A protein surface that is greasy at one end and polar at the other asks two things of a binder at once: side chains that bury well against carbon-rich neighbors, and side chains that satisfy charge and hydrogen bonding a short distance away. The target here, a flavodoxin-like domain-containing protein from Peptostreptococcaceae, poses that problem. The structures and the outcomes described below are all computed, not measured. Each gain or loss was judged from a predicted model of the complex, and whether any of these designs really binds is unknown.

Target sequence: MRTLIIYSSKTGNTKKMAYGIYEGLKDEYDLNIEDMDNIKDLSILDDYDTLVVGFWIDKGTANSLAKKFIKNIKNKNIALFATLGADPSSKHGQDVIKNMNRLADKSNCLIEVGIYNGLVDPKLLEKLKTKPPLFLPKPILNKMISSGEKSREPNEEDINDAIVRFSKALKKVS

Starting binder, a helical miniprotein: GMVEYFERALERQSVQEVVAGGLESFRGILAAVLKVDPDDEERVFETVRRELRRRGIELDEADVRAFARIVLARARRRLA

Folding the sequences together gives this model.
Amino acid sequence: MRTLIIYSSKTGNTKKMAYGIYEGLKDEYDLNIEDMDNIKDLSILDDYDTLVVGFWIDKGTANSLAKKFIKNIKNKNIALFATLGADPSSKHGQDVIKNMNRLADKSNCLIEVGIYNGLVDPKLLEKLKTKPPLFLPKPILNKMISSGEKSREPNEEDINDAIVRFSKALKKVS
Amino acid sequence: GMVEYFERALERQSVQEVVAGGLESFRGILAAVLKVDPDDEERVFETVRRELRRRGIELDEADVRAFARIVLARARRRLA
């Protein structure tokens, strides 16, 4: 059984998770890792039985590139993980998981789904504090800043949780 | 209103997505307003309303008018 980890990352959160999973599992599984931006032709997937696909959350679901990529995967075991600039245990996080469960074509076997914290871009927060867009009402601006300041990068506990959960999922299909 | 619009957007989107989308919309609406006589405020208002509707941004008339004044002020600075 061969597994490919594929990630789409904008500000580094998803990449950090993907490499954490790779480093934790590479000695136990036949495992490669690739940036989704580097995949030009889906024929590369013919070499793999199982895909671990990571992305960041856009409009409550996978980012555009990842959504399109996952939609075109057929007849694979698929594990999904995402980074979210909000609390994964919140109502929003629950809705995100629901949406993630619907991403893959029915020909695939969805073996695991996980969501983890991601840091909201600090440059964005600084801009909101110093040069906020005029169209944002102050209550919304304050809410955005407060919410963003509560965000954090994936940590060692997040990476270890993903390693444990995805190892368990991979064993079931080995 | 505007507060309710952004509250709903933040329920489904990250802070970064809402800001980026808002900036993109503002730029597009400003571009449309720059093609209109700034002294024809009725036509500016109609242009802003149309562009908001095209983008799926549902605001009441008071909020459309308030937003249109922000766009018009920016357009006048560029034409000065």

On the target, F135, L136, P137, I140 and M144 formed the greasy end, while D58, K59, G60 and H92 formed the polar one. In the starting model, the binder's first helix laid M2, V3, F6 and L10 along the greasy end. Its second helix ran from E17, near target D58, to L23 and F26, near target F135. The fourth helix added F67 and I70, and Q13, in the loop between the first two helices, rested on target K59.

The first variant carried Q13→Y, in that loop, together with A66→H on helix 4. Binding to the target rose, per the model, and the pair was carried forward. Q13 had touched only K59; Y13 covered K59 and G60. Neither A66 nor H66 had a steady contact. The broader aromatic ring probably suited this patch, but the two substitutions were not separated. Elsewhere, binder E24 formed a salt bridge with target K59, and E7 formed one with K143.

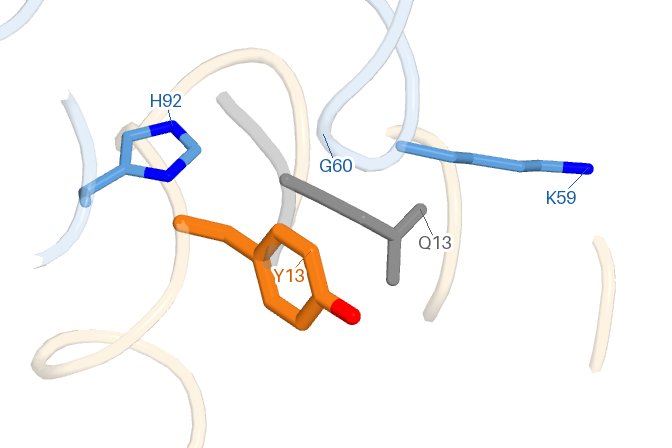
Close-up of Q13→Y near target K59, G60 and H92, with the old side chain in gray, the new one in orange and the target's residues in blue. Throughout, dashed lines are the polar contacts of just the one model drawn; only those that persist from model to model count as bonds in the text.

The next variant was G22→M, on helix 2 facing the target's F135. The target was predicted to associate with it more readily than with the running best, which it replaced. G22, having no side chain to offer, had only grazed F135, whereas M22 lay against F135 and L136. The likely reason is simple: a long, nonpolar side chain found nonpolar neighbors. The gain came despite the loss of the salt bridge between binder E7 and target K143, and F6 exchanged its contacts with F135 and P137 for one with M144.

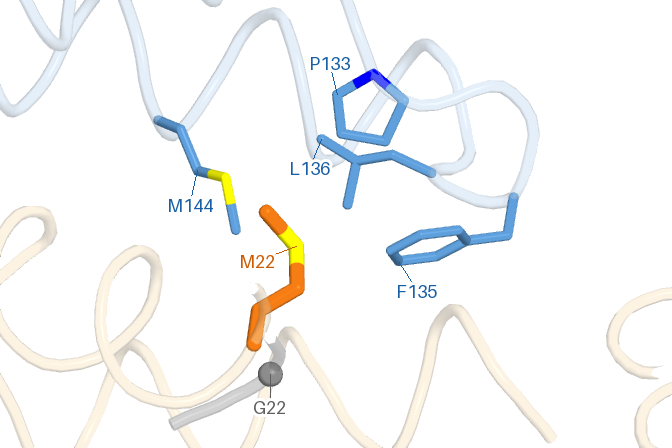
Close-up of G22→M with target residues P133, F135, L136 and M144.

V3→I+F6→M altered two residues on the greasy face of helix 1. Following these substitutions, the complex with the target was predicted to be less stable, and the running best stood. I3 kept V3's contact with P137 and added I140. F6 had touched L136, I140 and M144, but M6 kept only I140. The loss of the aromatic ring's broader coverage may explain the decline, though this pair alone could not show which substitution was responsible.

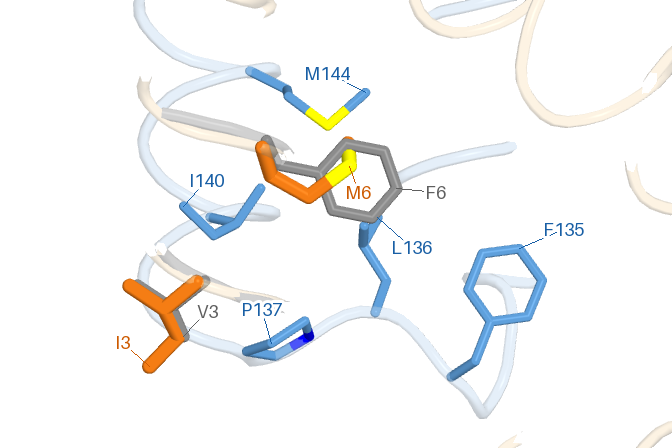
Close-up of V3→I and F6→M with target residues F135, L136, P137, I140 and M144.

E17→A+V18→K fell on helix 2, where E17 faced the polar end of the site and V18 lay near M144. Predicted binding dropped sharply, and the variant was set aside. E17 had rested on I57 and D58 while its side chain hydrogen-bonded to H92 and to the backbone of K59 and G60. V18 had made only a marginal contact with M144. The model could not place the altered binder reliably, so its new contacts cannot be read. Alanine cannot make E17's side-chain hydrogen bonds, which is a plausible cause, but the added lysine may have contributed.

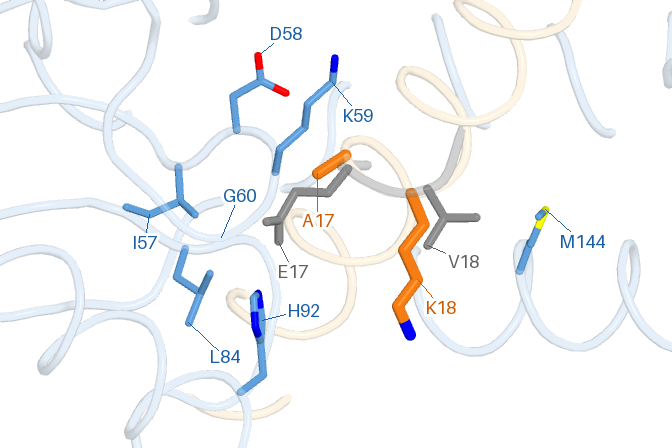
Close-up of E17→A and V18→K laid onto the earlier design's pose, with target residues I57, D58, K59, G60, L84, H92 and M144.

V3→E+S25→T put an acid on helix 1 beside target P137 and made a small change on helix 2. The target was predicted to associate with this variant about as readily as with the running best, which was kept. E3 touched P137, P139 and I140, where V3 had touched P137 alone; neither S25 nor T25 met the target steadily. The wider contact at position 3 brought no clear predicted benefit, perhaps because a charged group gains little from nonpolar neighbors.

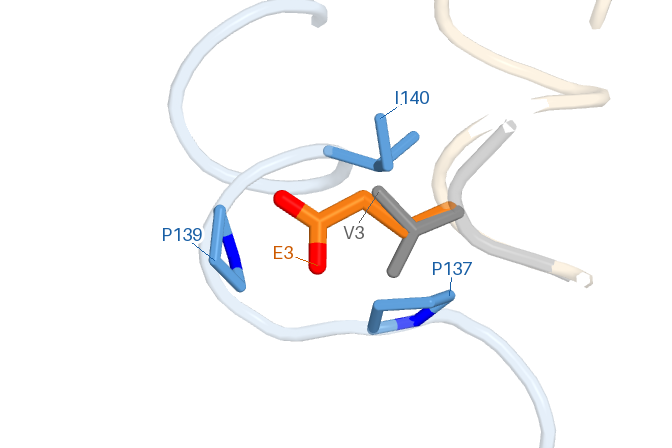
Close-up of V3→E with target residues P137, P139 and I140.

A20→S exchanged one small residue for another on helix 2. The complex was predicted to be about equally stable, and the running best did not change. Neither A20 nor S20 had a steady contact with the target, which fits the flat result.

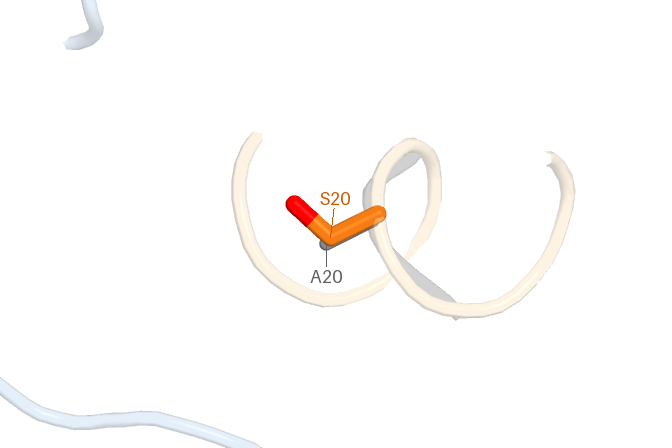
Close-up of A20→S, where no target residue lay close enough to be drawn.

V15→L enlarged a nonpolar side chain near the start of helix 2. Predicted binding to the target fell by a large margin, and the substitution was rejected. V15 had sat against V120, M144 and S147. L15 kept M144 but exchanged the other two for L124, L125 and L128, while binder V19 lost its own contact with M144. More greasy neighbors did not mean a better predicted complex; the extra bulk may have disturbed a close fit.

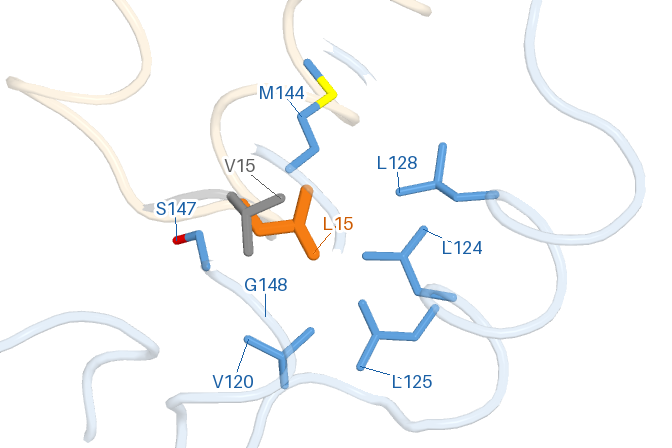
Close-up of V15→L with target residues V120, L124, L125, L128, M144, S147 and G148.

E7→A+Q16→D removed a charge from helix 1 and introduced one on helix 2. The target was modelled as associating with this variant about as readily as with the running best, which was retained. Both E7 and A7 made only a fleeting contact with I140. Q16 had touched V120, and its side chain had hydrogen-bonded to the backbone of D121; D16 kept only the V120 contact. The shorter acid lost a hydrogen bond without a visible predicted cost, although E7→A could have masked a small effect.

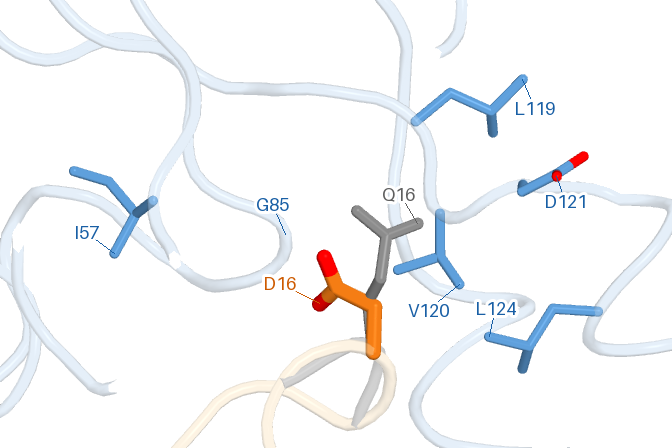
Close-up of Q16→D with target residues I57, G85, L119, V120, D121 and L124.

Q16→D+I70→V combined that same acid on helix 2 with a slightly smaller nonpolar residue on helix 4. Following the two substitutions, the complex was predicted to be more stable, and both were carried forward. D16 again kept V120 and gave up the hydrogen bond to D121's backbone. V70 retained I70's contacts with L134 and F135. Elsewhere, binder H66 now hydrogen-bonded through its side chain to the backbone of L134, M2 reached F135 and S14 reached A86. These new contacts may account for the gain, but neither substitution can be given the credit.

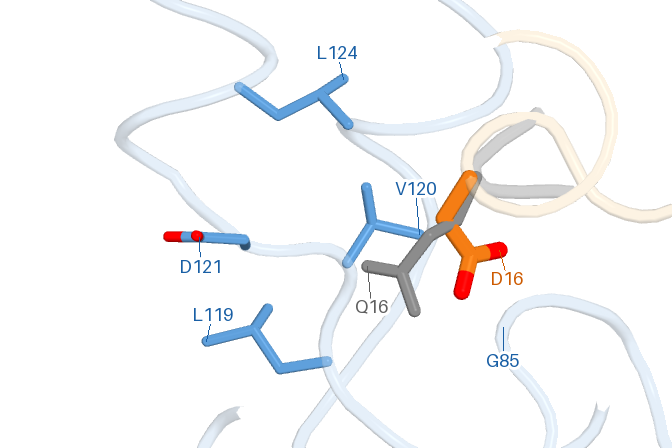
Close-up of Q16→D with target residues G85, L119, V120, D121 and L124.

F67→W replaced one aromatic residue with a larger one on helix 4, opposite target F135. Predicted binding declined, and F67 was kept. Both side chains rested on F135, so the direct contact did not explain the result. M2, however, lost its contact with F135 while M22 gained one with L136, and the larger ring may have fitted less comfortably among its neighbors.

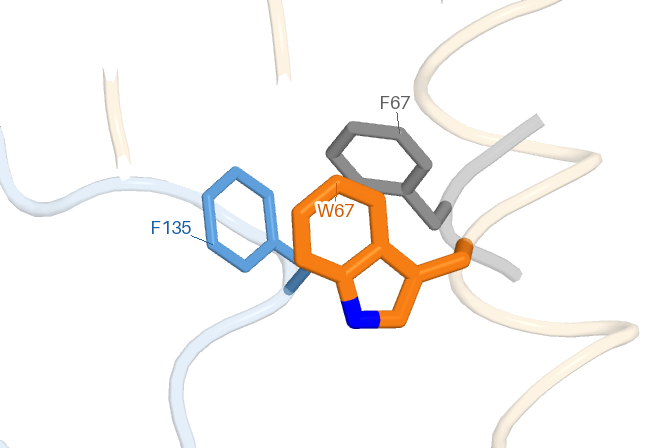
Close-up of F67→W with target residue F135.

A20→S was tried again, now on the newer running best. The target was predicted to associate with it about as readily as before, so nothing was carried forward. S20 made at most a glancing contact with D58, where A20 had made no steady one. A small polar group at the margin evidently changed little in the model.

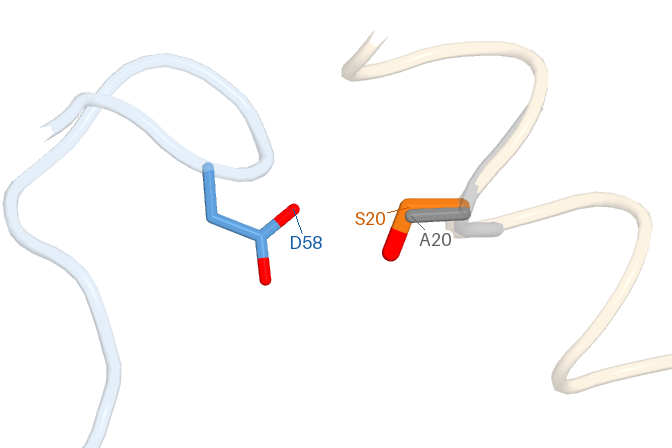
Close-up of A20→S with target residue D58.

A20→S+A32→E added an acid farther along helix 2. The complex was predicted to be about equally stable, and the running best remained. S20 again only grazed D58, and position 32 had no steady target contact with either residue, so there was little at the interface to shift the balance.

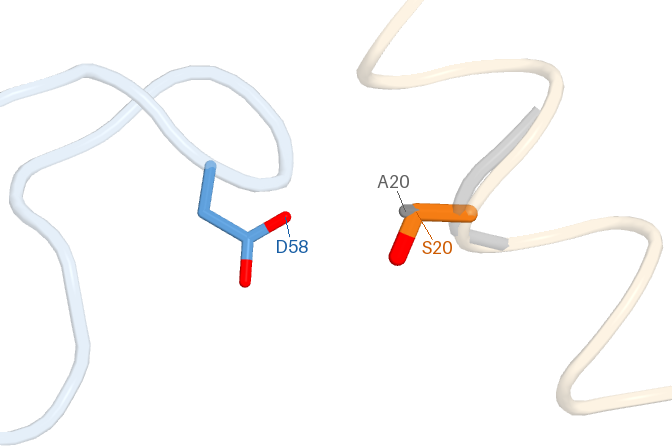
Close-up of A20→S, from the variant that also carried A32→E, with target residue D58.

A32→E was then examined alone. Predicted binding held about steady, and the substitution was not adopted. With neither A32 nor E32 in steady contact with the target, the added charge had no evident partner there.

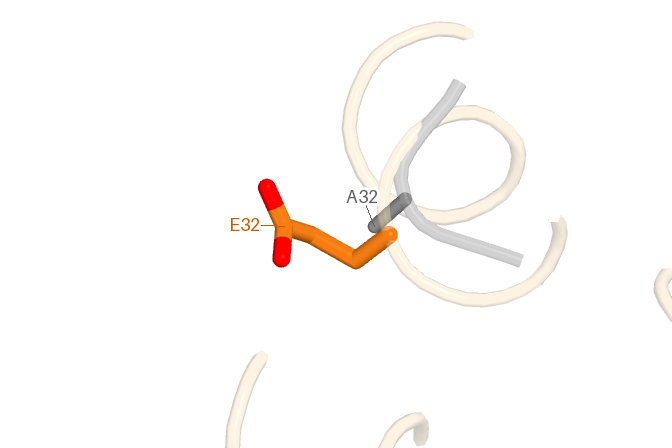
Close-up of A32→E, where no target residue lay close enough to be drawn.

V3→I, seen earlier beside F6→M, was now made alone on helix 1. The target was predicted to associate with it about as readily as with the running best, which stayed in place. V3 and I3 both touched P137 and I140, so the slightly larger side chain added no new partner. The hydrogen bond from H66 to L134's backbone was lost without a clear predicted penalty. The result also made F6→M the likelier source of the earlier pair's decline, though the background had changed.

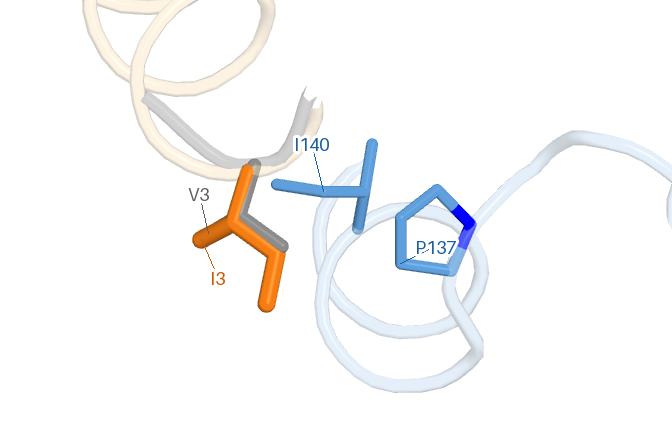
Close-up of V3→I with target residues P137 and I140.

F6→I replaced the aromatic residue on helix 1 with a branched nonpolar one. Following it, the complex was predicted to be less stable, and F6 remained. I6 kept I140 and M144 but lost L136, while M2 and H66 both lost F135. New contacts from M22 to L136 and from L23 to F135 did not compensate in the model. As with methionine, a nonpolar side chain without the aromatic ring seems to have been a poorer substitute.

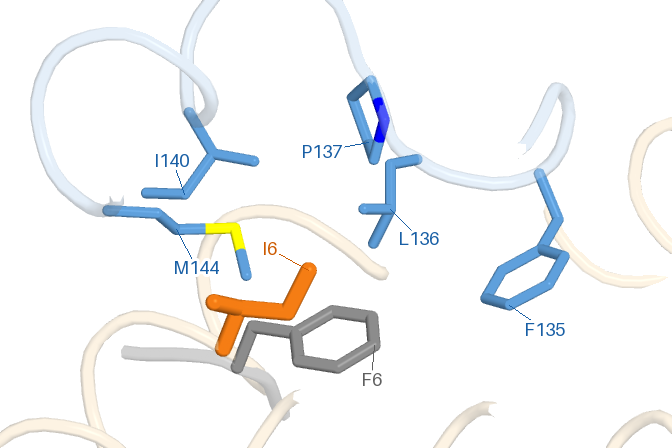
Close-up of F6→I with target residues F135, L136, P137, I140 and M144.

V18→L+F67→N paired a larger nonpolar residue on helix 2 with a polar one on helix 4. Binding to the target dropped steeply, per the model, and neither substitution was kept. Both V18 and L18 only skimmed M144. F67 had rested firmly on F135, but N67 scarcely reached it, and binder F26 lost its contact with F135 as well. Exchanging an aromatic side chain for a small polar one beside F135 is the likelier cause, although V18→L was not tested alone.

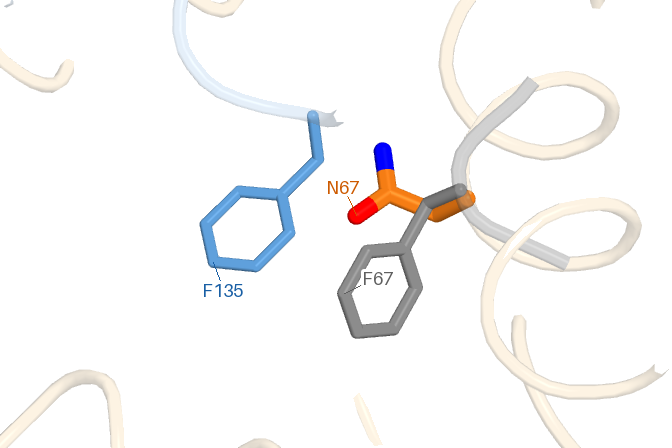
Close-up of F67→N with target residue F135.

The overall best was therefore the variant carrying Q13→Y, A66→H, G22→M, Q16→D and I70→V, predicted to bind far better than the starting design.

Best design: GMVEYFERALERYSVDEVVAGMLESFRGILAAVLKVDPDDEERVFETVRRELRRRGIELDEADVRHFARVVLARARRRLA

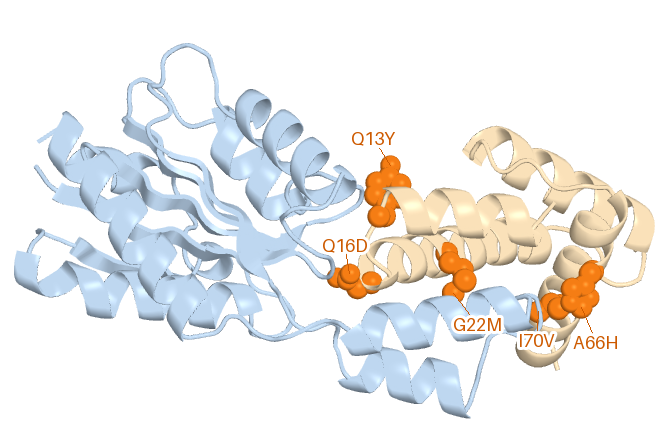
The whole complex, with the target in pale blue, the binder in pale orange, and the side chains that differ from the start shown as orange spheres.

What this target wants from a binder, so far as the predictions show, is a firm nonpolar face joined to a precise polar edge. At the greasy end, they favor phenylalanine at position 6, against L136, I140 and M144; both methionine and isoleucine accompanied predicted losses there. They also favor phenylalanine at position 67, against F135. Tryptophan did worse, and asparagine accompanied a much larger fall, though in company with another substitution. Methionine at position 22 was a clear predicted improvement over glycine, probably because it gave F135 a nonpolar partner.

Size matters as much as greasiness. Valine at position 15 suited V120, M144 and S147, and leucine was strongly disfavored in the model despite touching more residues. At position 70, valine kept isoleucine's contacts, but its own effect remains unresolved.

At the polar edge, the predictions favor keeping glutamate at position 17, where its side chain can hydrogen-bond to H92 and to the backbone of K59 and G60; the evidence against alanine is shared with V18→K. Tyrosine at position 13 appears to suit K59 and G60, and histidine at position 66 can reach L134's backbone, but the two arrived together. Aspartate at position 16 was tolerated in one pairing and part of a gain in another, so its own value is uncertain.

Positions 3, 20 and 32 offered little predicted return from the substitutions tried. The main things to avoid, on this evidence, are replacing the phenylalanines at 6 and 67, adding bulk at 15, and assuming that more contacts must mean tighter binding.